We start with a 70-residue minibinder that lies with its third helix across an SCP domain-containing protein from Schistosoma japonicum.

Here is the target: MSKLQWSYQLAKLAENWTIHCIPKTSGLKFRNSSKWTYVGQNVAVVSKIRDAPAVWFNQHRNYNYTKNVCAAQKICADYKQLAYASTTHIGCAYKFCEKLNGTGKILVVCNYGPGYVI

And here is the starting design: DKLEKFIKKVEKKIKDPKVKKEYKEIAKEFKKELKKAKNEDDEERKILFFLLKIAVLLGHEGGFDFFNLN

Predicted complex (target, then binder):
């Protein structure tokens, strides 16, 4: 769908999460919206914000799409959210987080409406 | 540059004509939006949104590895 739209509301929710510099998805109460039953979220720590989609999408390598299963002991949730065809809106924010460990210090948070329900 | 080469490589790998048409429209809109970028931060936001759009468009097609087309 070429109509995927940016949502300021989702971006603001993402921004509000980034200020904590926590490299994990928020609890659901931190991303409530009257517009969507479920707001999905991806979080990445990167050196450049443009690298975040690849970090999430590369999890596809762990996923057997024919059987709809993720490889044992692997993570697929970020890929499944990113690739969820029913998503109509995305809103992202990012923050430089000096205290994060690793080579990348930029926390990127993207919220999705509607999000992928596992 | 690498971004333009990436856009072309992805286009060539898309098999479904309807999906390829939509991809081309997304890429065209992205190039217009990139010219409007006011600073480096705004440019990075536009690139991020473009990559998210194509991931949503292409990602459910069986995990096509279009981010690693080197």
């Amino acid at each position: 769908m070429s109509k995927l739209q940016w949502s300021y509301q989702l971006a603001k929710l993402a921004e509000n999460w980034t200020i904590h510099c926590i490299p994990k998805t928020s609890g659901l109460k931190f991303r409530n919206s009257s517009k969507w039953t479920y707001v999905g979220q991806n979080v990445a720590v990167v050196s450049k914000i443009r690298d975040a989609p690849a970090v999430w999408f590369n999890q596809h390598r762990n996923y057997n799409y024919t059987k709809n299963v993720c490889a044992a002991q692997k993570i697929c949730a970020d890929y499944k959210q990113l690739a969820y065809a029913s998503t109509t809106h995305i809103g992202c924010a990012y923050k430089f987080c000096e205290k994060l460990n690793g080579t990348g210090k930029i926390l990127v948070v993207c919220n999705y409406g509607p999000g992928y329900v596992i | 540059d690498k971004l333009e080469k990436f856009i072309k490589k992805v286009e060539k790998k898309i098999k479904d004509p309807k999906v390829k048409k939509e991809y081309k429209e997304i890429a065209k809109e992205f190039k217009k939006e990139l010219k409007k970028a006011k600073n480096e931060d705004d440019e990075e936001r536009k690139i991020l949104f473009f990559l998210l759009k194509i991931a949503v468009l292409l990602g459910h097609e069986g995990g096509f590895d279009f981010f690693n087309l080197n």

Early in that helix, the binder's Glu44 forms a salt bridge with target Arg50. In the middle, its Leu48, Leu51 and Leu52 gather around target Pro53. The binder then ends in a loop, which sets Phe66 and Phe67 against target Phe57 and pairs Asp65 with target His60 and Arg61. Every structure and binding effect here is computed rather than measured, and may be mistaken.

Our first step is Arg45Phe, in the third helix, and the prediction is essentially no change from the start. The arginine rests on target Tyr94. The aromatic ring keeps that contact and also reaches target Trp6, Cys92 and Ala93. But other contacts drop away, including binder Leu51 on target Arg50, so gains and losses may cancel. The starting sequence remains our working design, the one each mutation is made on and compared with.

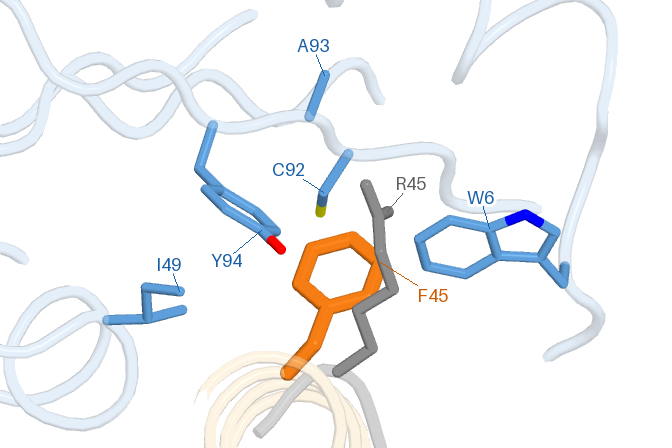
Arg45Phe near target Trp6, Cys92, Ala93 and Tyr94, with the old side chain in gray, the new one in orange and target residues in blue. Each close-up shows one of several predicted models, with close polar atoms joined by dashes; the description keeps to bonds found in a majority of the models.

With Phe66Lys in the closing loop, the binder is predicted to bind much as before. The phenylalanine lies against target Phe57, whereas the lysine finds no lasting partner, and the salt bridge from binder Asp65 to target Arg61 goes too. Apparently the design can spare both.

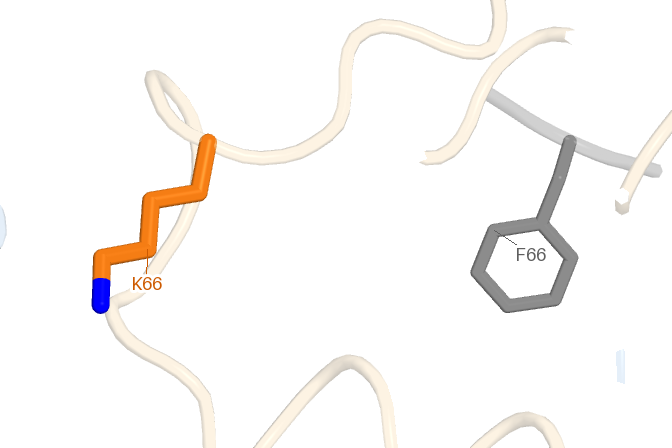
Phe66Lys, with the old binder laid onto the new pose and no target residue near enough to draw.

The thing to know about Leu52Met is that it leaves the modelled interaction about where it was. From the middle of the third helix, leucine meets target Pro53, Trp56 and Ile90. The longer, more flexible methionine keeps these and extends to target Leu82, Cys110 and Tyr112. This hydrophobic pocket seems to accept the extra reach without rewarding it.

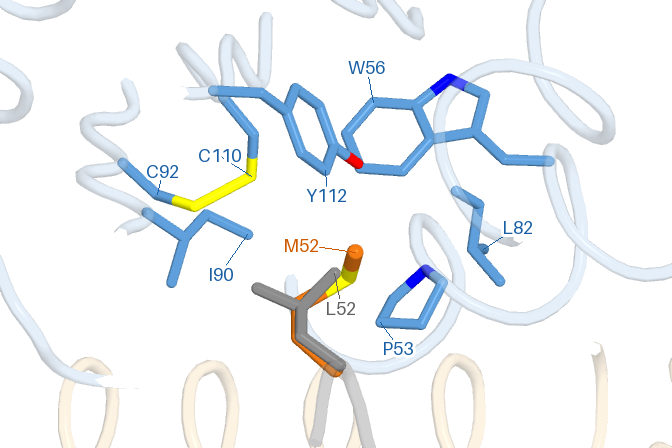
Leu52Met among target Pro53, Trp56, Leu82, Ile90, Cys110 and Tyr112.

Next we look at Leu52Val, and the predicted call is no real effect on binding. The shorter valine still touches target Pro53 and Ile90 but gives up Trp56. Meanwhile binder Leu48 picks up target Val108, which may help to compensate.

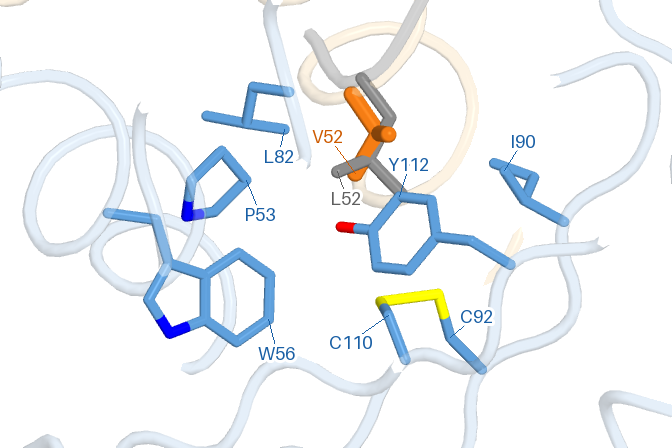
Leu52Val with target Pro53, Trp56, Ile90 and their neighbours.

Now the mutation is Leu48Gln, one helical turn earlier, and the computed hold on the target is neither tighter nor looser. Leucine sits against target Pro53 and Cys92. The polar glutamine instead meets target Ile49 and Arg50, hydrogen-bonding to the backbone of the latter. The binder as a whole sits differently, though, so we can't conclude that glutamine suits the original arrangement.

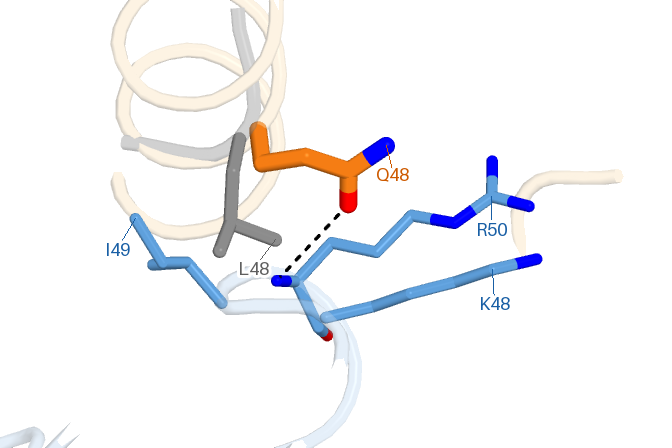
Leu48Gln near target Lys48, Ile49 and Arg50, with the old binder laid onto the new pose.

For Leu52Phe, the prediction is a large regression from the working design. Where leucine fits against target Pro53, Trp56 and Ile90, the phenylalanine variant has no reliable placement, so we can't read its contacts. Since methionine and valine are tolerated here, a reasonable inference is that a broad, rigid ring is too much for the pocket.

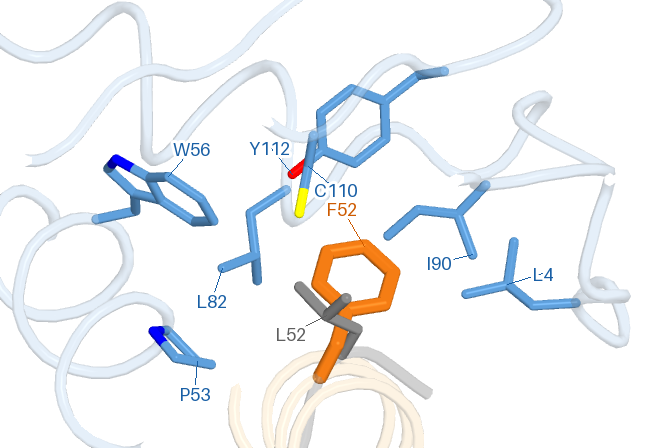
Leu52Phe with target Leu4, Pro53, Trp56, Leu82 and Ile90.

Once Glu44Asp is in place, the binder is expected to hold the target as before. Aspartate is a carbon shorter but carries the same charge, and it preserves both the contact with target Ile49 and the salt bridge to target Arg50. Either length seems to serve at this end of the helix.

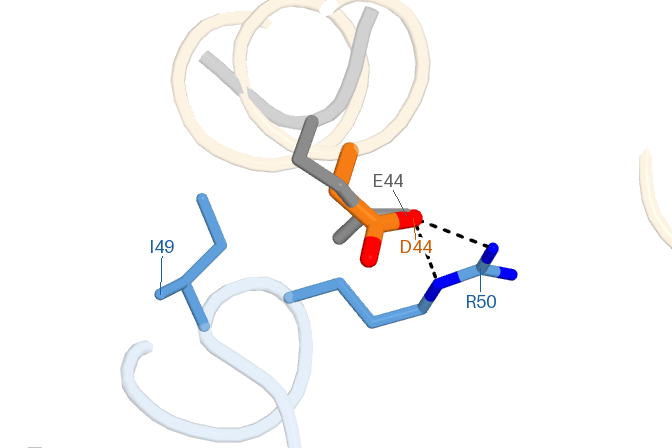
Glu44Asp beside target Ile49 and Arg50.

The point about Glu44Gln is that it leaves predicted binding essentially alone. The neutral amide loses the salt bridge to target Arg50, while staying on target Ile49 and adding Tyr94. That suggests the charge pair is dispensable, as salt bridges often are when water competes for them.

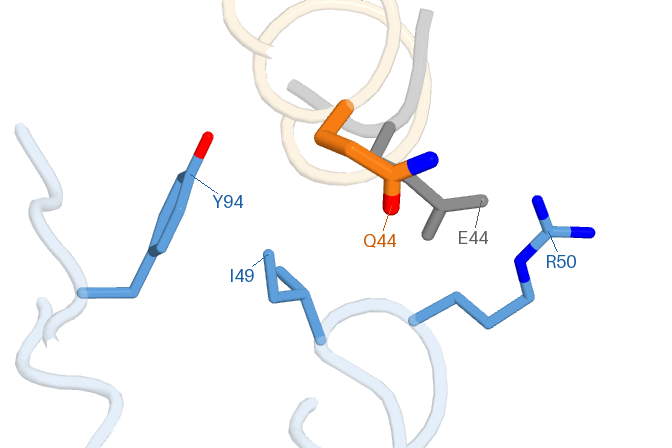
Glu44Gln beside target Ile49, Arg50 and Tyr94.

We turn to Lys53Phe, in the middle of the third helix, and the predicted call is much weaker binding. Both lysine and phenylalanine lean on target Leu4. Elsewhere, binder Val56 gains target Leu82, and binder Arg45 leaves target Tyr94. Losing a flexible, charged side chain could matter, but these contacts don't explain so large a drop.

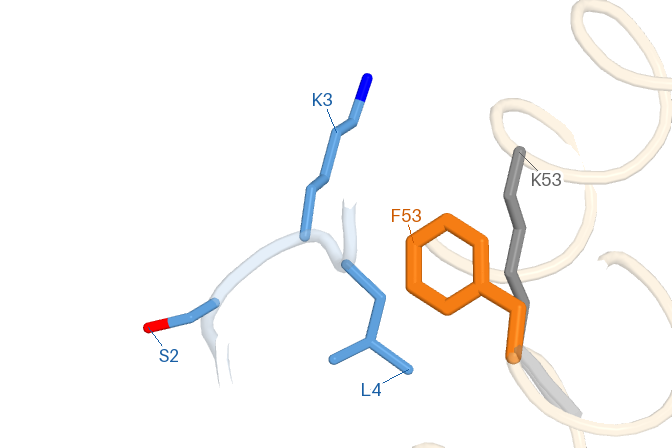
Lys53Phe next to target Ser2, Lys3 and Leu4.

Take Asp41Pro, and the modelled grip is about the same. The aspartate hydrogen-bonds to target Tyr94, while proline only grazes that ring. Proline is often comfortable at the start of a helix, which is where this one sits, and the lost bond appears to count for little.

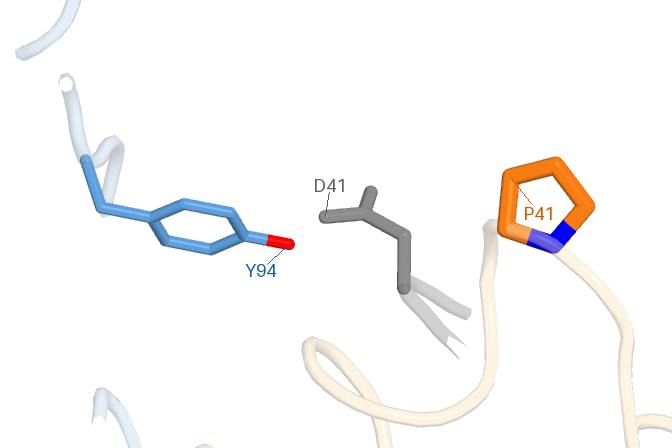
Asp41Pro beside target Tyr94.

Glu22Ala, over in the second helix, is predicted to come out level with the working design. Glutamate touches target Met1, and alanine has no persistent contact there. The rest of the interface is undisturbed, so this outlying contact probably contributes little.

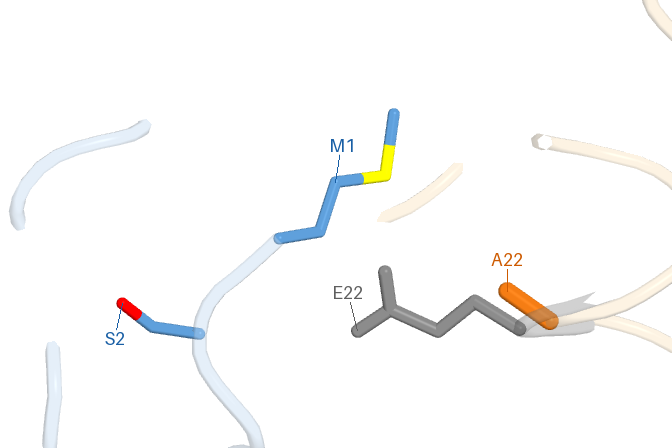
Glu22Ala near target Met1 and Ser2.

With Gly59Ala, near the end of the third helix, the binder is predicted to bind more tightly. Glycine offers only a backbone hydrogen bond to target Tyr79. Alanine keeps it and puts a methyl group against target Leu82 and Ala83, while binder Val56 also settles onto Leu82. The methyl plausibly fills a small hydrophobic gap, and alanine's greater preference for helices may help as well. We carry this mutation forward in the working design.

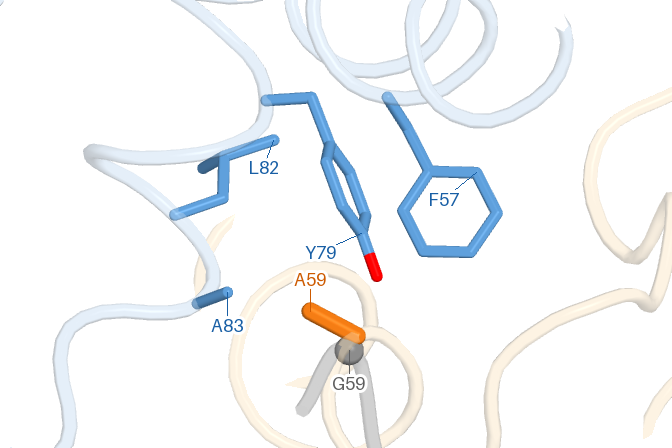
Gly59Ala among target Phe57, Tyr79, Leu82 and Ala83.

What to know about Leu3Met, in the first helix, is that it makes little difference to the computed interaction. Leucine has no regular contact with the target, and methionine just brushes target Arg50. Binder Ala55 and Ala59 gain contact with target Phe57, but to no evident benefit.

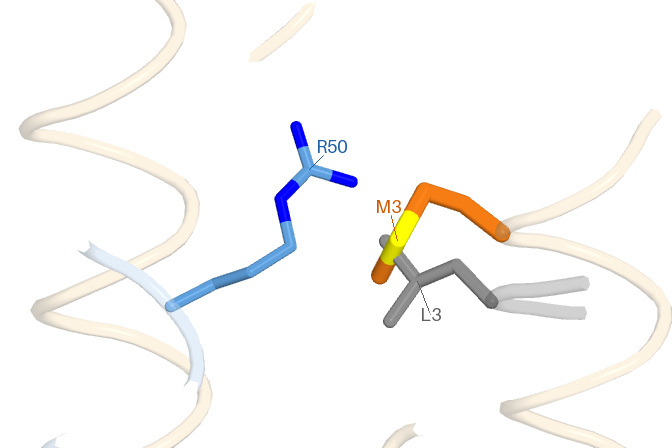
Leu3Met near target Arg50.

We look now at Leu69Asn, near the binder's C terminus, and predicted binding stays much the same. Both side chains merely skim target Ala54. With so little contact, it probably matters little whether this one is greasy or polar.

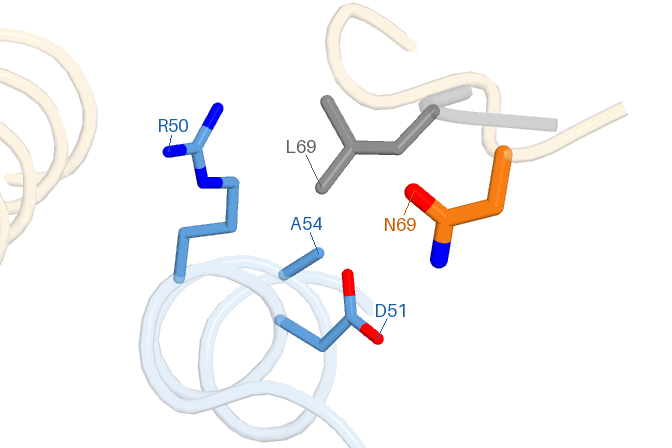
Leu69Asn near target Arg50, Asp51 and Ala54.

The next mutation is Ala55Ser, in the third helix, and the predicted hold is tighter. Alanine and serine both rest on target Leu82, and the new hydroxyl shows no hydrogen bond to the target. The differences lie farther back along the helix: binder Glu44 gains target Ile49 as binder Leu48 loses it, binder Arg45 moves from target Trp6 to Tyr94, and binder Asp41 loses a backbone hydrogen bond to that tyrosine. This reshuffling doesn't clearly explain the gain. Ser55 joins Ala59 in the working design.

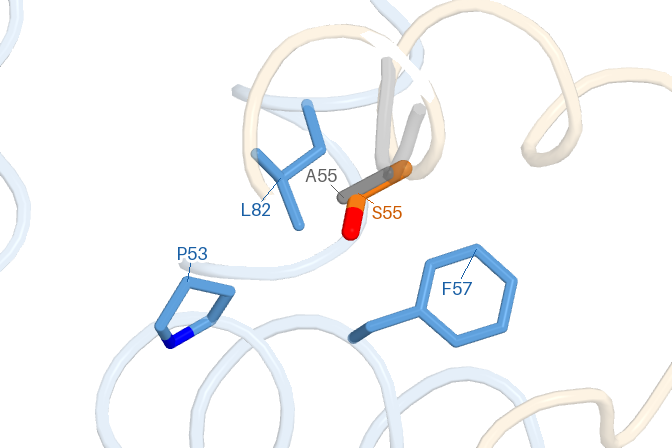
Ala55Ser among target Pro53, Phe57 and Leu82.

For Phe67Leu, in the closing loop, the prediction is a regression from the working design. The phenylalanine spans target Pro53, Ala54 and Phe57, whereas leucine hardly reaches Ala54. The loop also loses hydrogen bonds from binder Gly63 to target Tyr65 and from binder Asp65 to target His60. Although binder Leu58 and Phe64 move onto target Phe57, the original ring seems to anchor the loop in a way they can't replace.

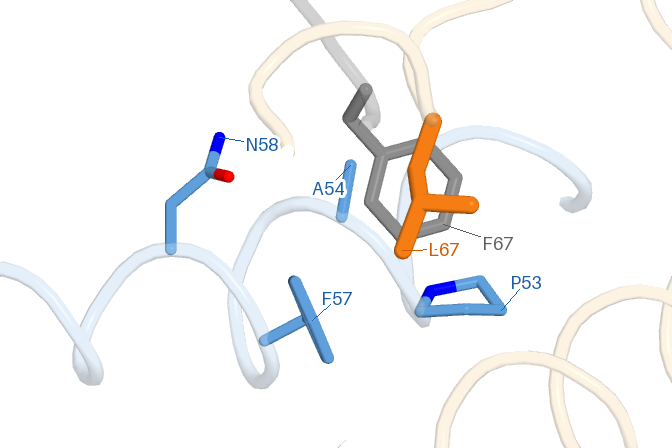
Phe67Leu beside target Pro53, Ala54, Phe57 and Asn58.

Once Leu52Val is made on the design carrying Ala55Ser + Gly59Ala, the binder is predicted to bind more loosely. As before, valine keeps target Pro53 and Ile90 and loses Trp56, and binder Leu48 gains target Val108. Yet the same mutation was neutral on the starting design. Perhaps reaching Trp56 matters more with the neighbouring helix turns changed, but the contacts don't settle that.

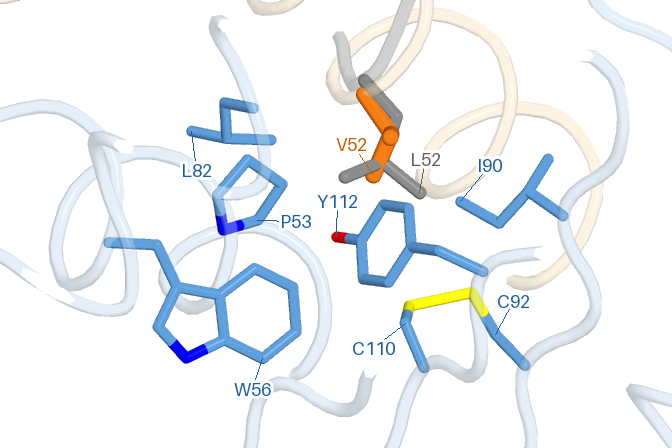
Leu52Val among target Pro53, Trp56, Leu82 and Ile90.

The thing to know about Asn68Gln, in the closing loop, is that it weakens the modelled interaction. Asparagine lightly touches target Arg61, and the longer glutamine makes no sustained contact. Binder Asp65 also stops resting against target His60, and target Ile49 trades binder Glu44 for Leu48. The loop may be subtly disturbed, though that is thin evidence for a cause.

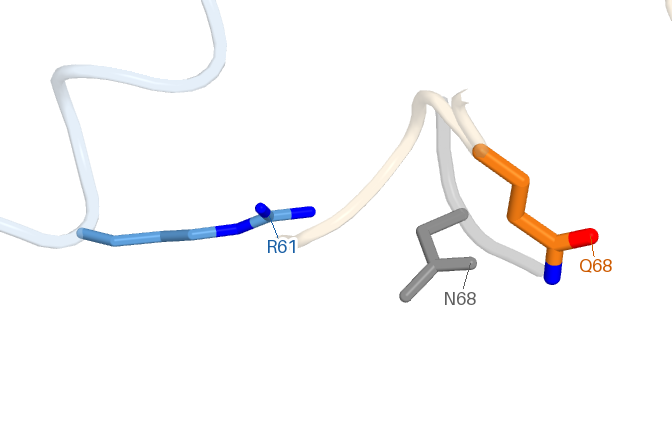
Asn68Gln beside target Arg61.

So the best design overall is Ala55Ser + Gly59Ala. It is predicted to bind far better than the start, and its interface is modelled with confidence.

Here is its sequence: DKLEKFIKKVEKKIKDPKVKKEYKEIAKEFKKELKKAKNEDDEERKILFFLLKISVLLAHEGGFDFFNLN

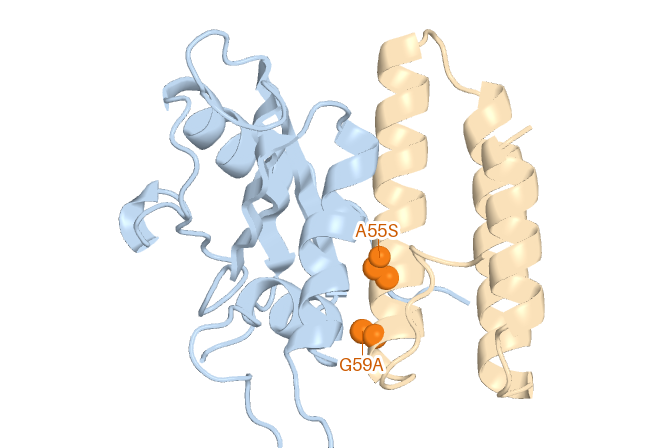
The whole final complex, with the target in pale blue, the binder in pale orange and the side chains of Ala55Ser + Gly59Ala as orange spheres.

What does this target want from a binder? The predictions favor a helix with an aliphatic centre, where binder Leu48, Leu51 and Leu52 surround target Pro53. Position 52 does best reaching target Trp56 without a bulky ring: leucine serves, methionine matches it on the starting design, and valine costs binding on the improved one. Farther along, they favor small side chains facing target Leu82 and Ala83, with serine at binder position 55 and alanine at 59, whose backbone bonds to target Tyr79. In the binder's loop, they favor aromatic Phe67 across target Pro53, Ala54 and Phe57, and asparagine over glutamine at 68.

Binder positions 3, 22, 41, 44, 45, 66 and 69 tolerate the mutations tried, and extra contacts alone are no promise of tighter predicted binding. What the predictions advise against is shrinking binder Phe67 to leucine and, above all, putting phenylalanine in place of the binder's Leu52 or Lys53.